The target is the (S)-ureidoglycine aminohydrolase cupin domain-containing protein from Chloroflexota.

Target sequence: MTDNSALSVIDTNIPIKNFGKPVIQTGSTTRMDFGATPLPSAWIKEGNPTARSIPLARAEDNNLSCGLWGCQAGKFTFIYGCDEIVHILEGEVIIEENGATYTLKVGDVAFFPEGLETVWTVPKYVKKFAIFRSVREPLIDKVYMKLKKILKKAIGKA

Starting nanobody, numbered sequentially along the chain: QVQLQESGGGLVQAGGSLRLSCAASGSIRKILDRGWYRQAPGKEREQVAGITRGGRTDYADSVKGRFTISRDNDTVYLQMNSLKPEDTAVYYCAALQRNYKNRLGFEEYWGQGTQVTVSS

Modelled complex:
């Protein structure tokens, strides 16, 4: 993971179809071509947790995807904007959530529901395989929010 | 994709108040974290206040008790009371999302900034 920064390439053109038909997407957890994926500076509490990743596969609508992620020692906030399943491949991480503490080591799997606000402590480094699931915003909610804005503007006219 | 529009900056006397607004448009439902940052000349940009998607707030020590961040759907506010000359800076709003093409990463969106000047 670390010290492979010279080969920092994230390929955003993962093939998902060939001649209009879906194709198998494959990837390996042994890939070394990690790209820089910095944590938001507002989330960093301690150290210099340098994060890197490799996207491996995704659904056409981008509501399901997976990839590899690795991070150096540090402490940081992590807010979950979608459901995430994690499988620890290397190292370990200590996660605090709502007063509880979880230690994840090699081989452990965890599910993080959307909406969690956590604190991660990485003692040395950690590497994970992650699966992300997000729910598409329903069209009716989009229309409702648009109508609500139009109505609010109309009522607000004096 | 998120666009941010700031308003409410200006000149105010020490001890006075200002209220900054930051309207967001685009994919706002996926915003994880929103905040206000400031940058005085010759200094690095610093976070002043933050509000998470779940409503948890955080403040820089220098503004605790004087500034309040709040959110109303697509708009985030910063109420600034008991202003001091040391609060003089360009204030930026920011929003954080997961990167669309690589969910393992993040994107930060920034407003253009609004000048706040506190005089005696």
């Amino acid at each position: 993971m670390t010290d492979n920064s010279a080969l920092s390439v994230i390929d955003t053109n993962i093939p998902i179809k060939n001649f209009g038909k879906p194709v198998i997407q494959t990837g390996s957890t042994t890939r070394m071509d990690f790209g820089a994926t910095p944590l938001p500076s507002a989330w960093i509490k301690e150290g210099n947790p340098t994060a890197r990743s490799i996207p491996l596969a995704r659904a056409e609508d981008n509501n399901l995807s997976c990839g590899l992620w690795g991070c150096q020692a540090g402490k940081f906030t992590f807010i979950y904007g979608c459901d995430e399943i994690v499988h620890i491949l290397e190292g370990e991480v200590i996660i605090e959530e709502n007063g509880a503490t979880y230690t994840l080591k090699v081989g452990d799997v965890a599910f993080f529901p959307e909406g969690l606000e956590t604190v991660w402590t990485v003692p040395k480094y950690v590497k994970k395989f992650a699966i992300f699931r997000s729910v598409r915003e329903p069209l009716i909610d989009k229309v409702y929010m648009k109508l609500k804005k139009i109505l609010k503007k109309a009522i607000g006219k004096a | 994709q998120v666009q941010l529009q700031e308003s409410g900056g200006g000149l105010v006397q020490a001890g006075g108040s200002l209220r900054l607004s930051c309207a967001a448009s685009g994919s706002i439902r996926k915003i994880l974290d929103r905040g206000w940052y400031r940058q005085a000349p010759g200094k690095e940009r610093e976070q002043v206040a933050g509000i998470t998607r779940g409503g948890r707030t955080d403040y820089a020590d220098s503004v605790k008790g004087r500034f309040t961040i709040s959110r109303d759907n697509d708009t985030v506010y910063l109420q600034m009371n008991s202003l001091k000359p040391e609060d003089t800076a360009v204030y930026y709003c920011a929003a954080l999302q997961r990167n669309y093409k690589n969910r393992l990463g993040f994107e930060e969106y920034w407003g253009q900034g609004t000048q706040v000047t506190v005089s005696s």

All structures and effects on binding described here were computed, not measured.

## Mutant 1: D33L/Y100Q/R103K/L104F

In the starting design, the first template, CDR1 residue D33 hydrogen-bonded to target W43. In CDR3, Y100 and R103 hydrogen-bonded to target N62, R103 also touched target F132, and L104 lay against target S53, G67, L68, W69 and F132.

Versus the template, this mutant was predicted to be an about equally good binder, and it was set aside. L33 lost the hydrogen bond, while K103 added one to target S134 and F104 reached target A130. Gains and losses may have cancelled.

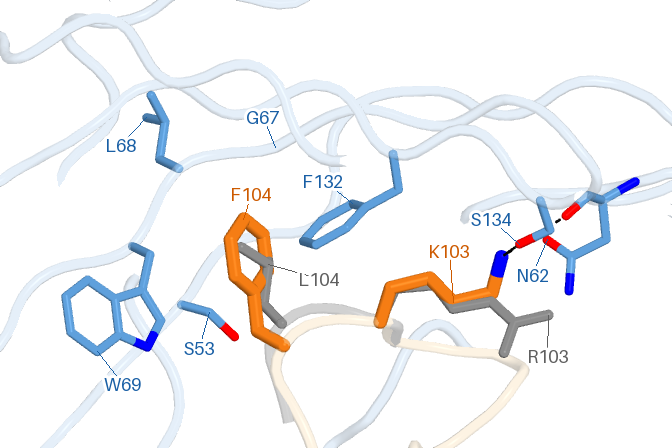
L104F and R103K near target N62, W69, F132 and S134, with old side chains gray, new ones orange and target residues blue. In every panel, a dashed line is a polar contact in that particular model; the description keeps to bonds found in a majority of the models.

## Mutant 2: R53K/R98Q/N102F/E108Y

R53, in CDR2, formed a salt bridge with target E114. In CDR3, R98 paired with target E84 and leaned on target F78 and F132, N102 touched target P55, and E108 grazed target P40 and S41.

The model favored this mutant, which became the template. K53 and Q98 gave up the salt bridges, but F102 spread over target T12, I14, P55, A57 and R58, and Y108 rested on target L7 and P40. Burying nonpolar surface may have outweighed the lost charge pairs, though no single edit can take the credit.

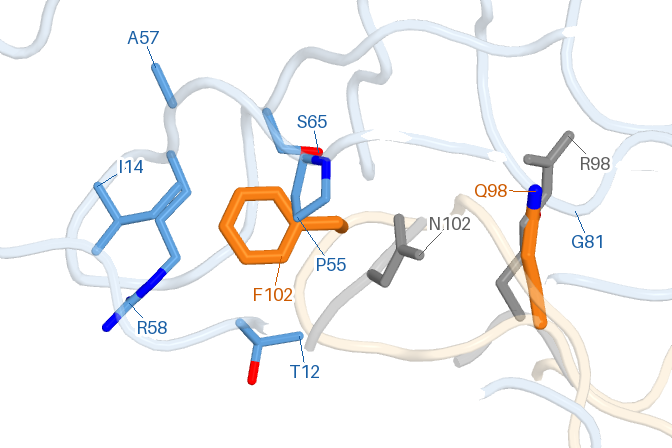
N102F and R98Q with target T12, I14, P55, R58 and G81.

## Mutant 3: T52Y

T52, in CDR2, sat against target strand residues I79 and E117 and hydrogen-bonded to the latter.

The predicted effect of T52Y on binding was roughly neutral, so T52 stayed. Tyrosine touched both residues, but the hydrogen bonds from binder positions 52 and 54 to E117 disappeared. The ring's larger surface perhaps made up for them.

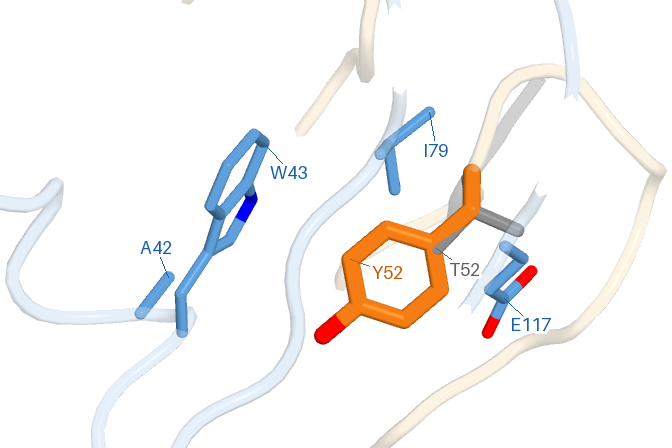
T52Y with target A42, W43, I79 and E117.

## Mutant 4: L96V

L96, at the base of CDR3, contacted target P40 and the helical residue W43.

Versus the template, L96V was predicted to be the stronger binder, and it was carried forward. Valine touched only P40, while binder Q98 gained a hydrogen bond to the backbone of target G81. A shorter side chain may have let the loop settle more comfortably, so that less contact at one position helped the whole.

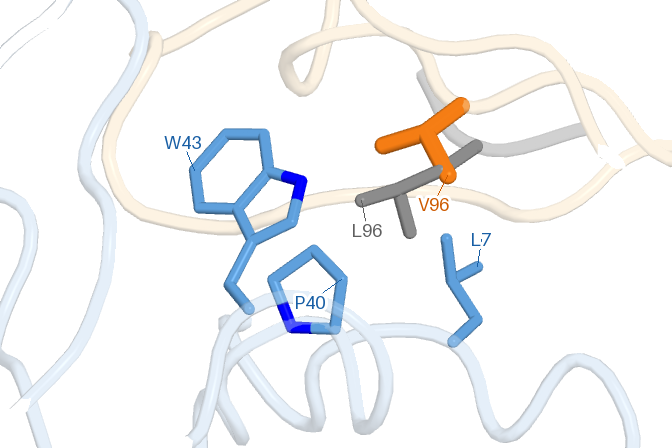
L96V with target L7, P40 and W43.

## Mutant 5: F102R

The ring of F102, in CDR3, covered target T12, I14, P55, A57 and R58.

F102R was predicted to bind the target worse and was dropped. Arginine still touched I14 and P55 and hydrogen-bonded to the backbone of target D11, but its positive charge lay close to that of R58. Repulsion and the loss of the ring's nonpolar packing probably both contributed.

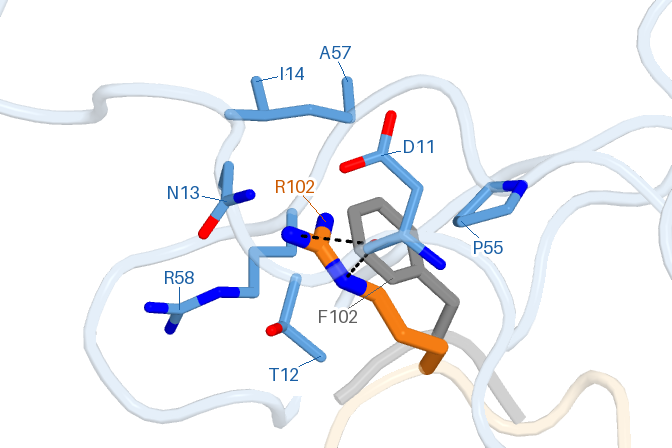
F102R with target D11, T12, I14, P55 and R58.

## Mutant 6: L32D

L32, in CDR1, nestled against two hydrophobic target side chains, W43 and I79.

The computed effect of L32D on binding was strongly detrimental, and leucine was kept. The model could no longer place the nanobody reliably, so new contacts could not be read. Aspartate presumably lacked the shape and nonpolar character to fill this spot, and burying a charge without a partner is costly.

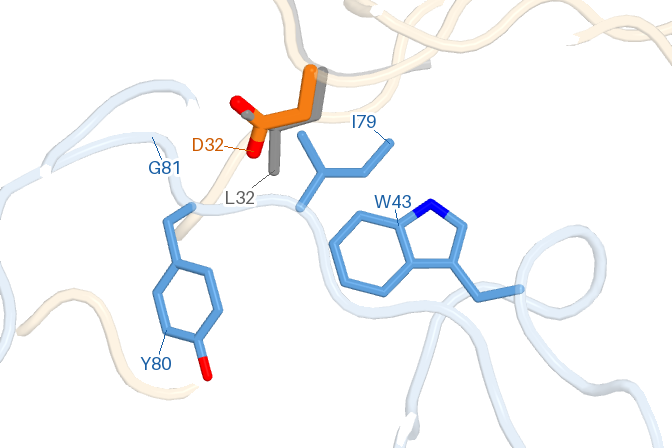
L32D with target W43, I79, Y80 and G81.

## Mutant 7: L32M/D33F/L104G/F106S

In CDR1, L32 touched target W43 and I79, and D33 hydrogen-bonded to W43. In CDR3, L104 contacted target I10, S53, P55, G67 and F132, while F106 lay against target P40, W43 and F78.

Versus the template, this mutant was predicted to be a far weaker binder, and it was discarded. No trustworthy binding geometry emerged. Glycine and serine removed much of the hydrophobic bulk of CDR3, a plausible cause, but the CDR1 edits could also have been responsible.

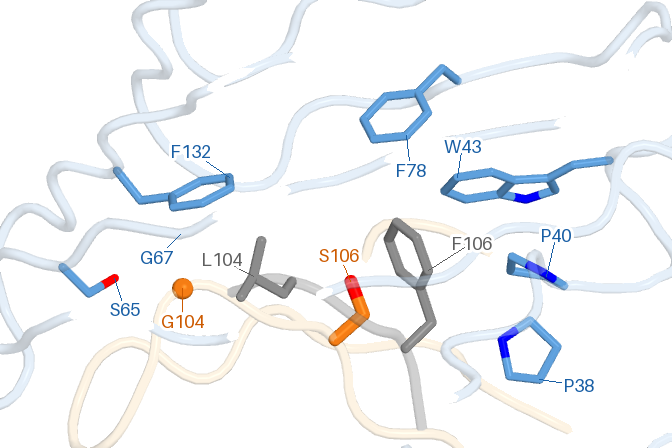
L104G and F106S, overlaid on the template's pose, with target P40, W43, G67, F78 and F132.

## Mutant 8: L104F

L104 reached from CDR3 to target I10 and to the strand residues S53, P55, G67 and F132.

L104F was predicted to bind the target better and became the template. The ring left I10 and P55 but added target L68, W69 and A130. Glycine and alanine leave room on a strand surface, and phenylalanine probably filled that room, between aromatic neighbors, more fully than leucine. The same edit had shown no net benefit in mutant 1, where other edits or the different template may have masked it.

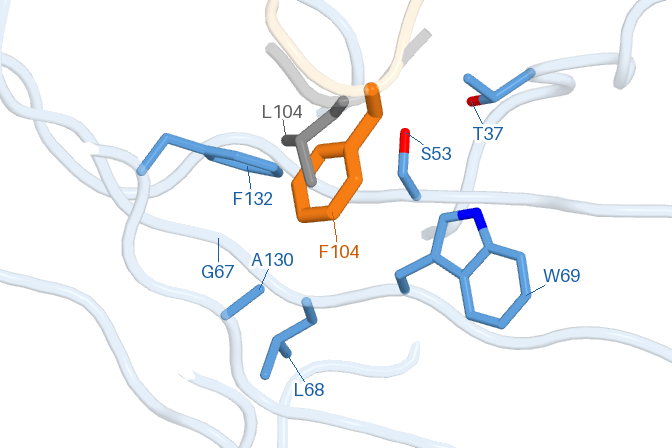
L104F with target S53, G67, W69, A130 and F132.

## Mutant 9: G105R

G105, in CDR3, only brushed target T37.

The modelled effect of G105R on binding was about neutral, and glycine remained. Arginine merely skimmed the target loop residues I10 and T12. This position seemed to have room for a long side chain but no partner to reward it.

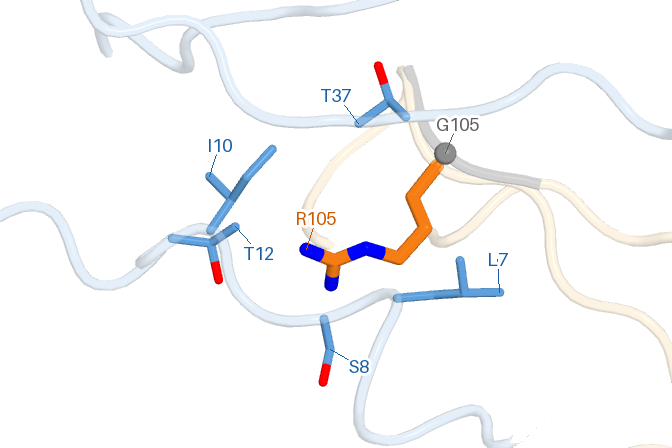
G105R with target L7, I10, T12 and T37.

## Mutant 10: F104W

F104 occupied the target strand surface formed by S53, G67, L68, W69, A130 and F132.

Versus the template, F104W was predicted to be the weaker binder, so phenylalanine stayed. Tryptophan kept all those neighbors and added target K128, so the contacts alone did not explain the loss. The site may have a size limit, with leucine underfilling it and tryptophan crowding it.

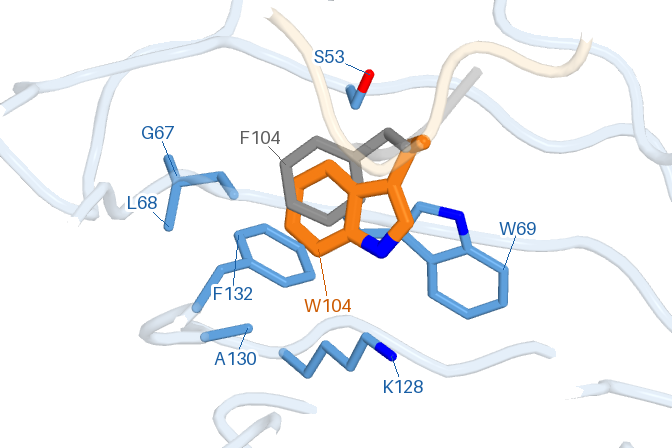
F104W with target G67, W69, K128, A130 and F132.

## Mutant 11: R103L/F104D/F106L/Y108I

All these edits fell in CDR3. R103 touched target C82 and F132 and hydrogen-bonded to target S134, and F104 filled the site beside target W69. F106 contacted target P40, W43 and F78, while Y108 rested on P40 and hydrogen-bonded to the backbone of target S41 and A42.

This mutant was predicted to bind far worse and was rejected. Its placement on the target was too uncertain to interpret. A carboxylate in the largely nonpolar site of F104 was a likely liability, though it could not be separated from the other losses.

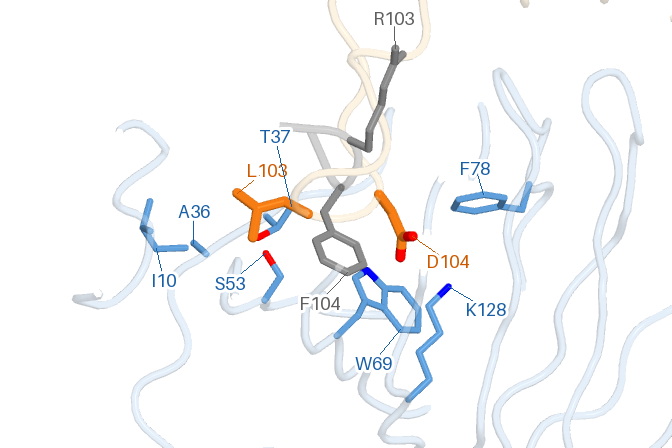
F104D and R103L, overlaid on the template's pose, with target S53, W69, F78 and K128.

## Mutant 12: L32F

Binder L32 still lay against target W43 and I79.

The predicted effect of L32F on binding was severely detrimental, and the template was unchanged. The model found no dependable arrangement for the complex. With both aspartate and phenylalanine faring badly, hydrophobicity alone seemed insufficient, and the site probably needed the size and branched shape of leucine.

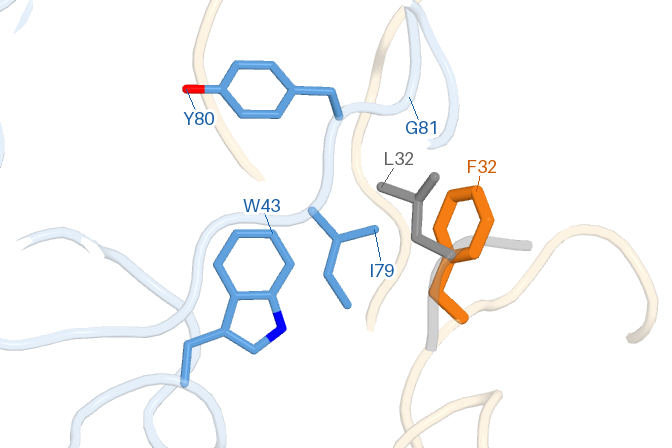
L32F with target W43, I79, Y80 and G81.

## Mutant 13: R56T

R56, in CDR2, lay along target E117 and formed a salt bridge with it.

Versus the template, R56T was predicted to be about as good a binder, and it was not adopted. Threonine hydrogen-bonded to E117 instead. A neutral donor apparently sufficed, perhaps because water weakens charge pairs at a protein's surface.

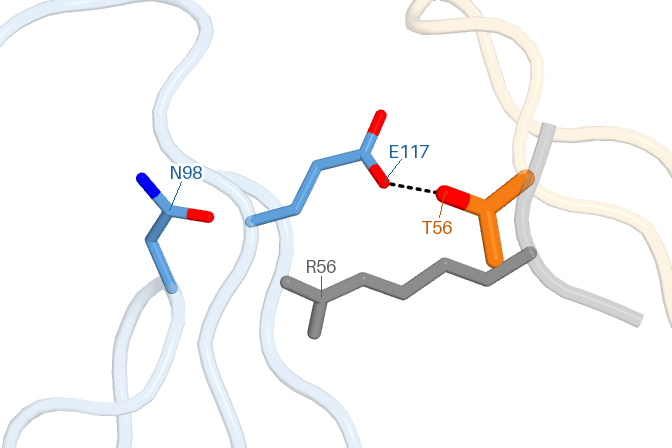
R56T with target N98 and E117.

## Mutant 14: D33A/G54T/Y100P/Y108D

D33 hydrogen-bonded to target W43, and the backbone of G54, in CDR2, did so to target E117. Y100 engaged the target loop at D61 and N62, while Y108 contacted target P40, S41 and A42.

This mutant was predicted to bind much worse and was dropped. A33 lost its hydrogen bond, yet T54 bonded to E117, P100 to N62, and D108 to S41 and A42. The contacts did not account for so large a fall. Replacing a flexible glycine and introducing a rigid proline may have strained the loops, but neither was tested alone.

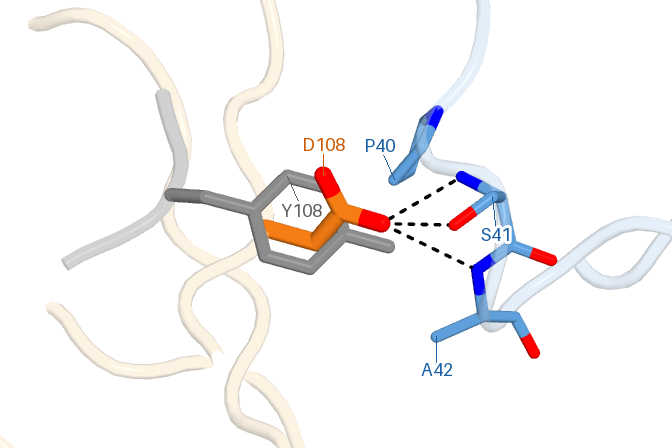
Y108D with target P40, S41 and A42.

## Mutant 15: Y100Q

Y100, in CDR3, leaned on target N62 and hydrogen-bonded to the backbone of target D61.

The computed effect of Y100Q on binding was essentially neutral, so tyrosine stayed. Glutamine made only glancing contact with N62, while binder R103 picked up a hydrogen bond to that residue's backbone. The tyrosine's contacts therefore looked dispensable, or easily replaced.

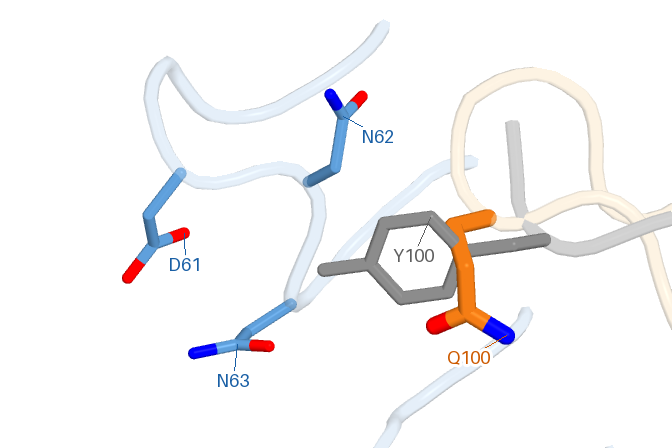
Y100Q with target D61, N62 and N63.

## Mutant 16: D33E/G55E/F102E/R103N

D33 hydrogen-bonded to target W43, and G55, in CDR2, grazed target E117. F102 now covered target I10, T12, T37 and P55, while R103 contacted target C82, F132 and S134.

Versus the template, this mutant was predicted to be the weaker binder, and it was set aside. E33 kept the hydrogen bond, E55 found no lasting partner, and N103 hydrogen-bonded to target R58 and S65. E102 hardly reached R58 and lost the ring's packing. That fitted the result for F102R, though the other edits may have contributed.

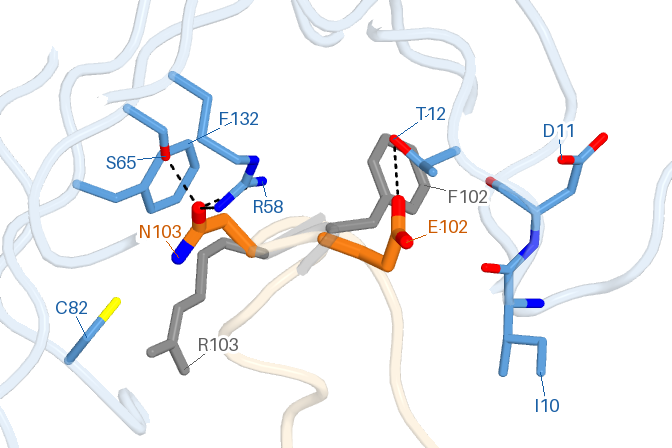
R103N and F102E with target I10, T12, R58, S65 and F132.

## Mutant 17: G105Q

Binder G105 again made only light contact with target T37.

G105Q was predicted to bind about the same and was not kept. Glutamine made no persistent contact with the target. Together with G105R, this suggested a tolerant position that contributed little.

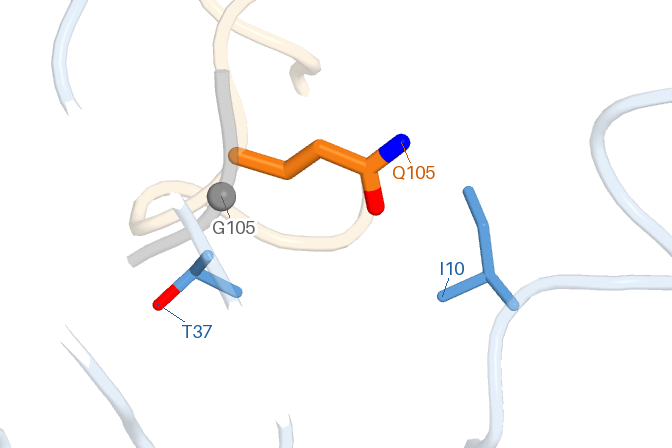
G105Q with target I10 and T37.

## The final design

The best design was mutant 8, which carried R53K/L96V/R98Q/N102F/L104F/E108Y. It was predicted to bind far better than the starting nanobody, with a confidently modelled interface.

Final sequence: QVQLQESGGGLVQAGGSLRLSCAASGSIRKILDRGWYRQAPGKEREQVAGITKGGRTDYADSVKGRFTISRDNDTVYLQMNSLKPEDTAVYYCAAVQQNYKFRFGFEYYWGQGTQVTVSS

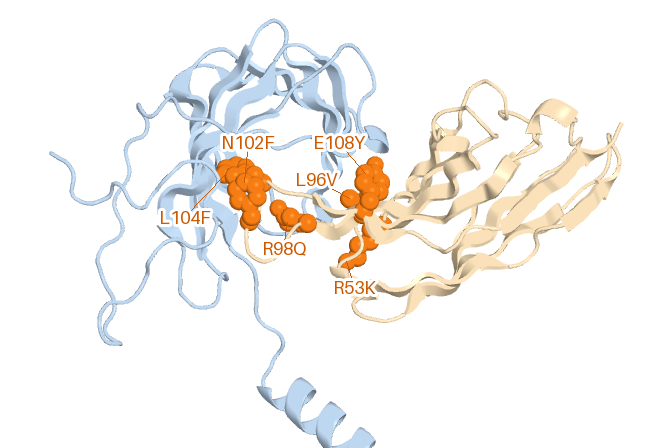
The final complex, with the target pale blue, the binder pale orange and side chains that differ from the start as orange spheres.

## What this target wants from a binder

The predictions favored well-fitted hydrophobic side chains. Binder position 104 did best with phenylalanine, ahead of both leucine and tryptophan, on the strand surface around target G67, W69, A130 and F132. Position 32 favored leucine against target W43 and I79, position 102 phenylalanine near target T12 and P55, and position 96 valine over leucine beside target P40. F106 and Y108 completed the packing around P40, although neither was changed alone.

Polar contacts looked more negotiable. Binder D33 bonded to target W43, R103 to target S134, and CDR2 to target E117, but positions 52, 56, 100 and 105 all accepted substitutions with little predicted change.

The predictions argued against charge at binder positions 32 and 102, and against oversized rings at 32 and 104. Combinations that stripped the hydrophobic bulk from 104 and 106 also fared very badly. Added contacts did not reliably improve predicted binding, and how well a side chain fitted its site seemed to matter more.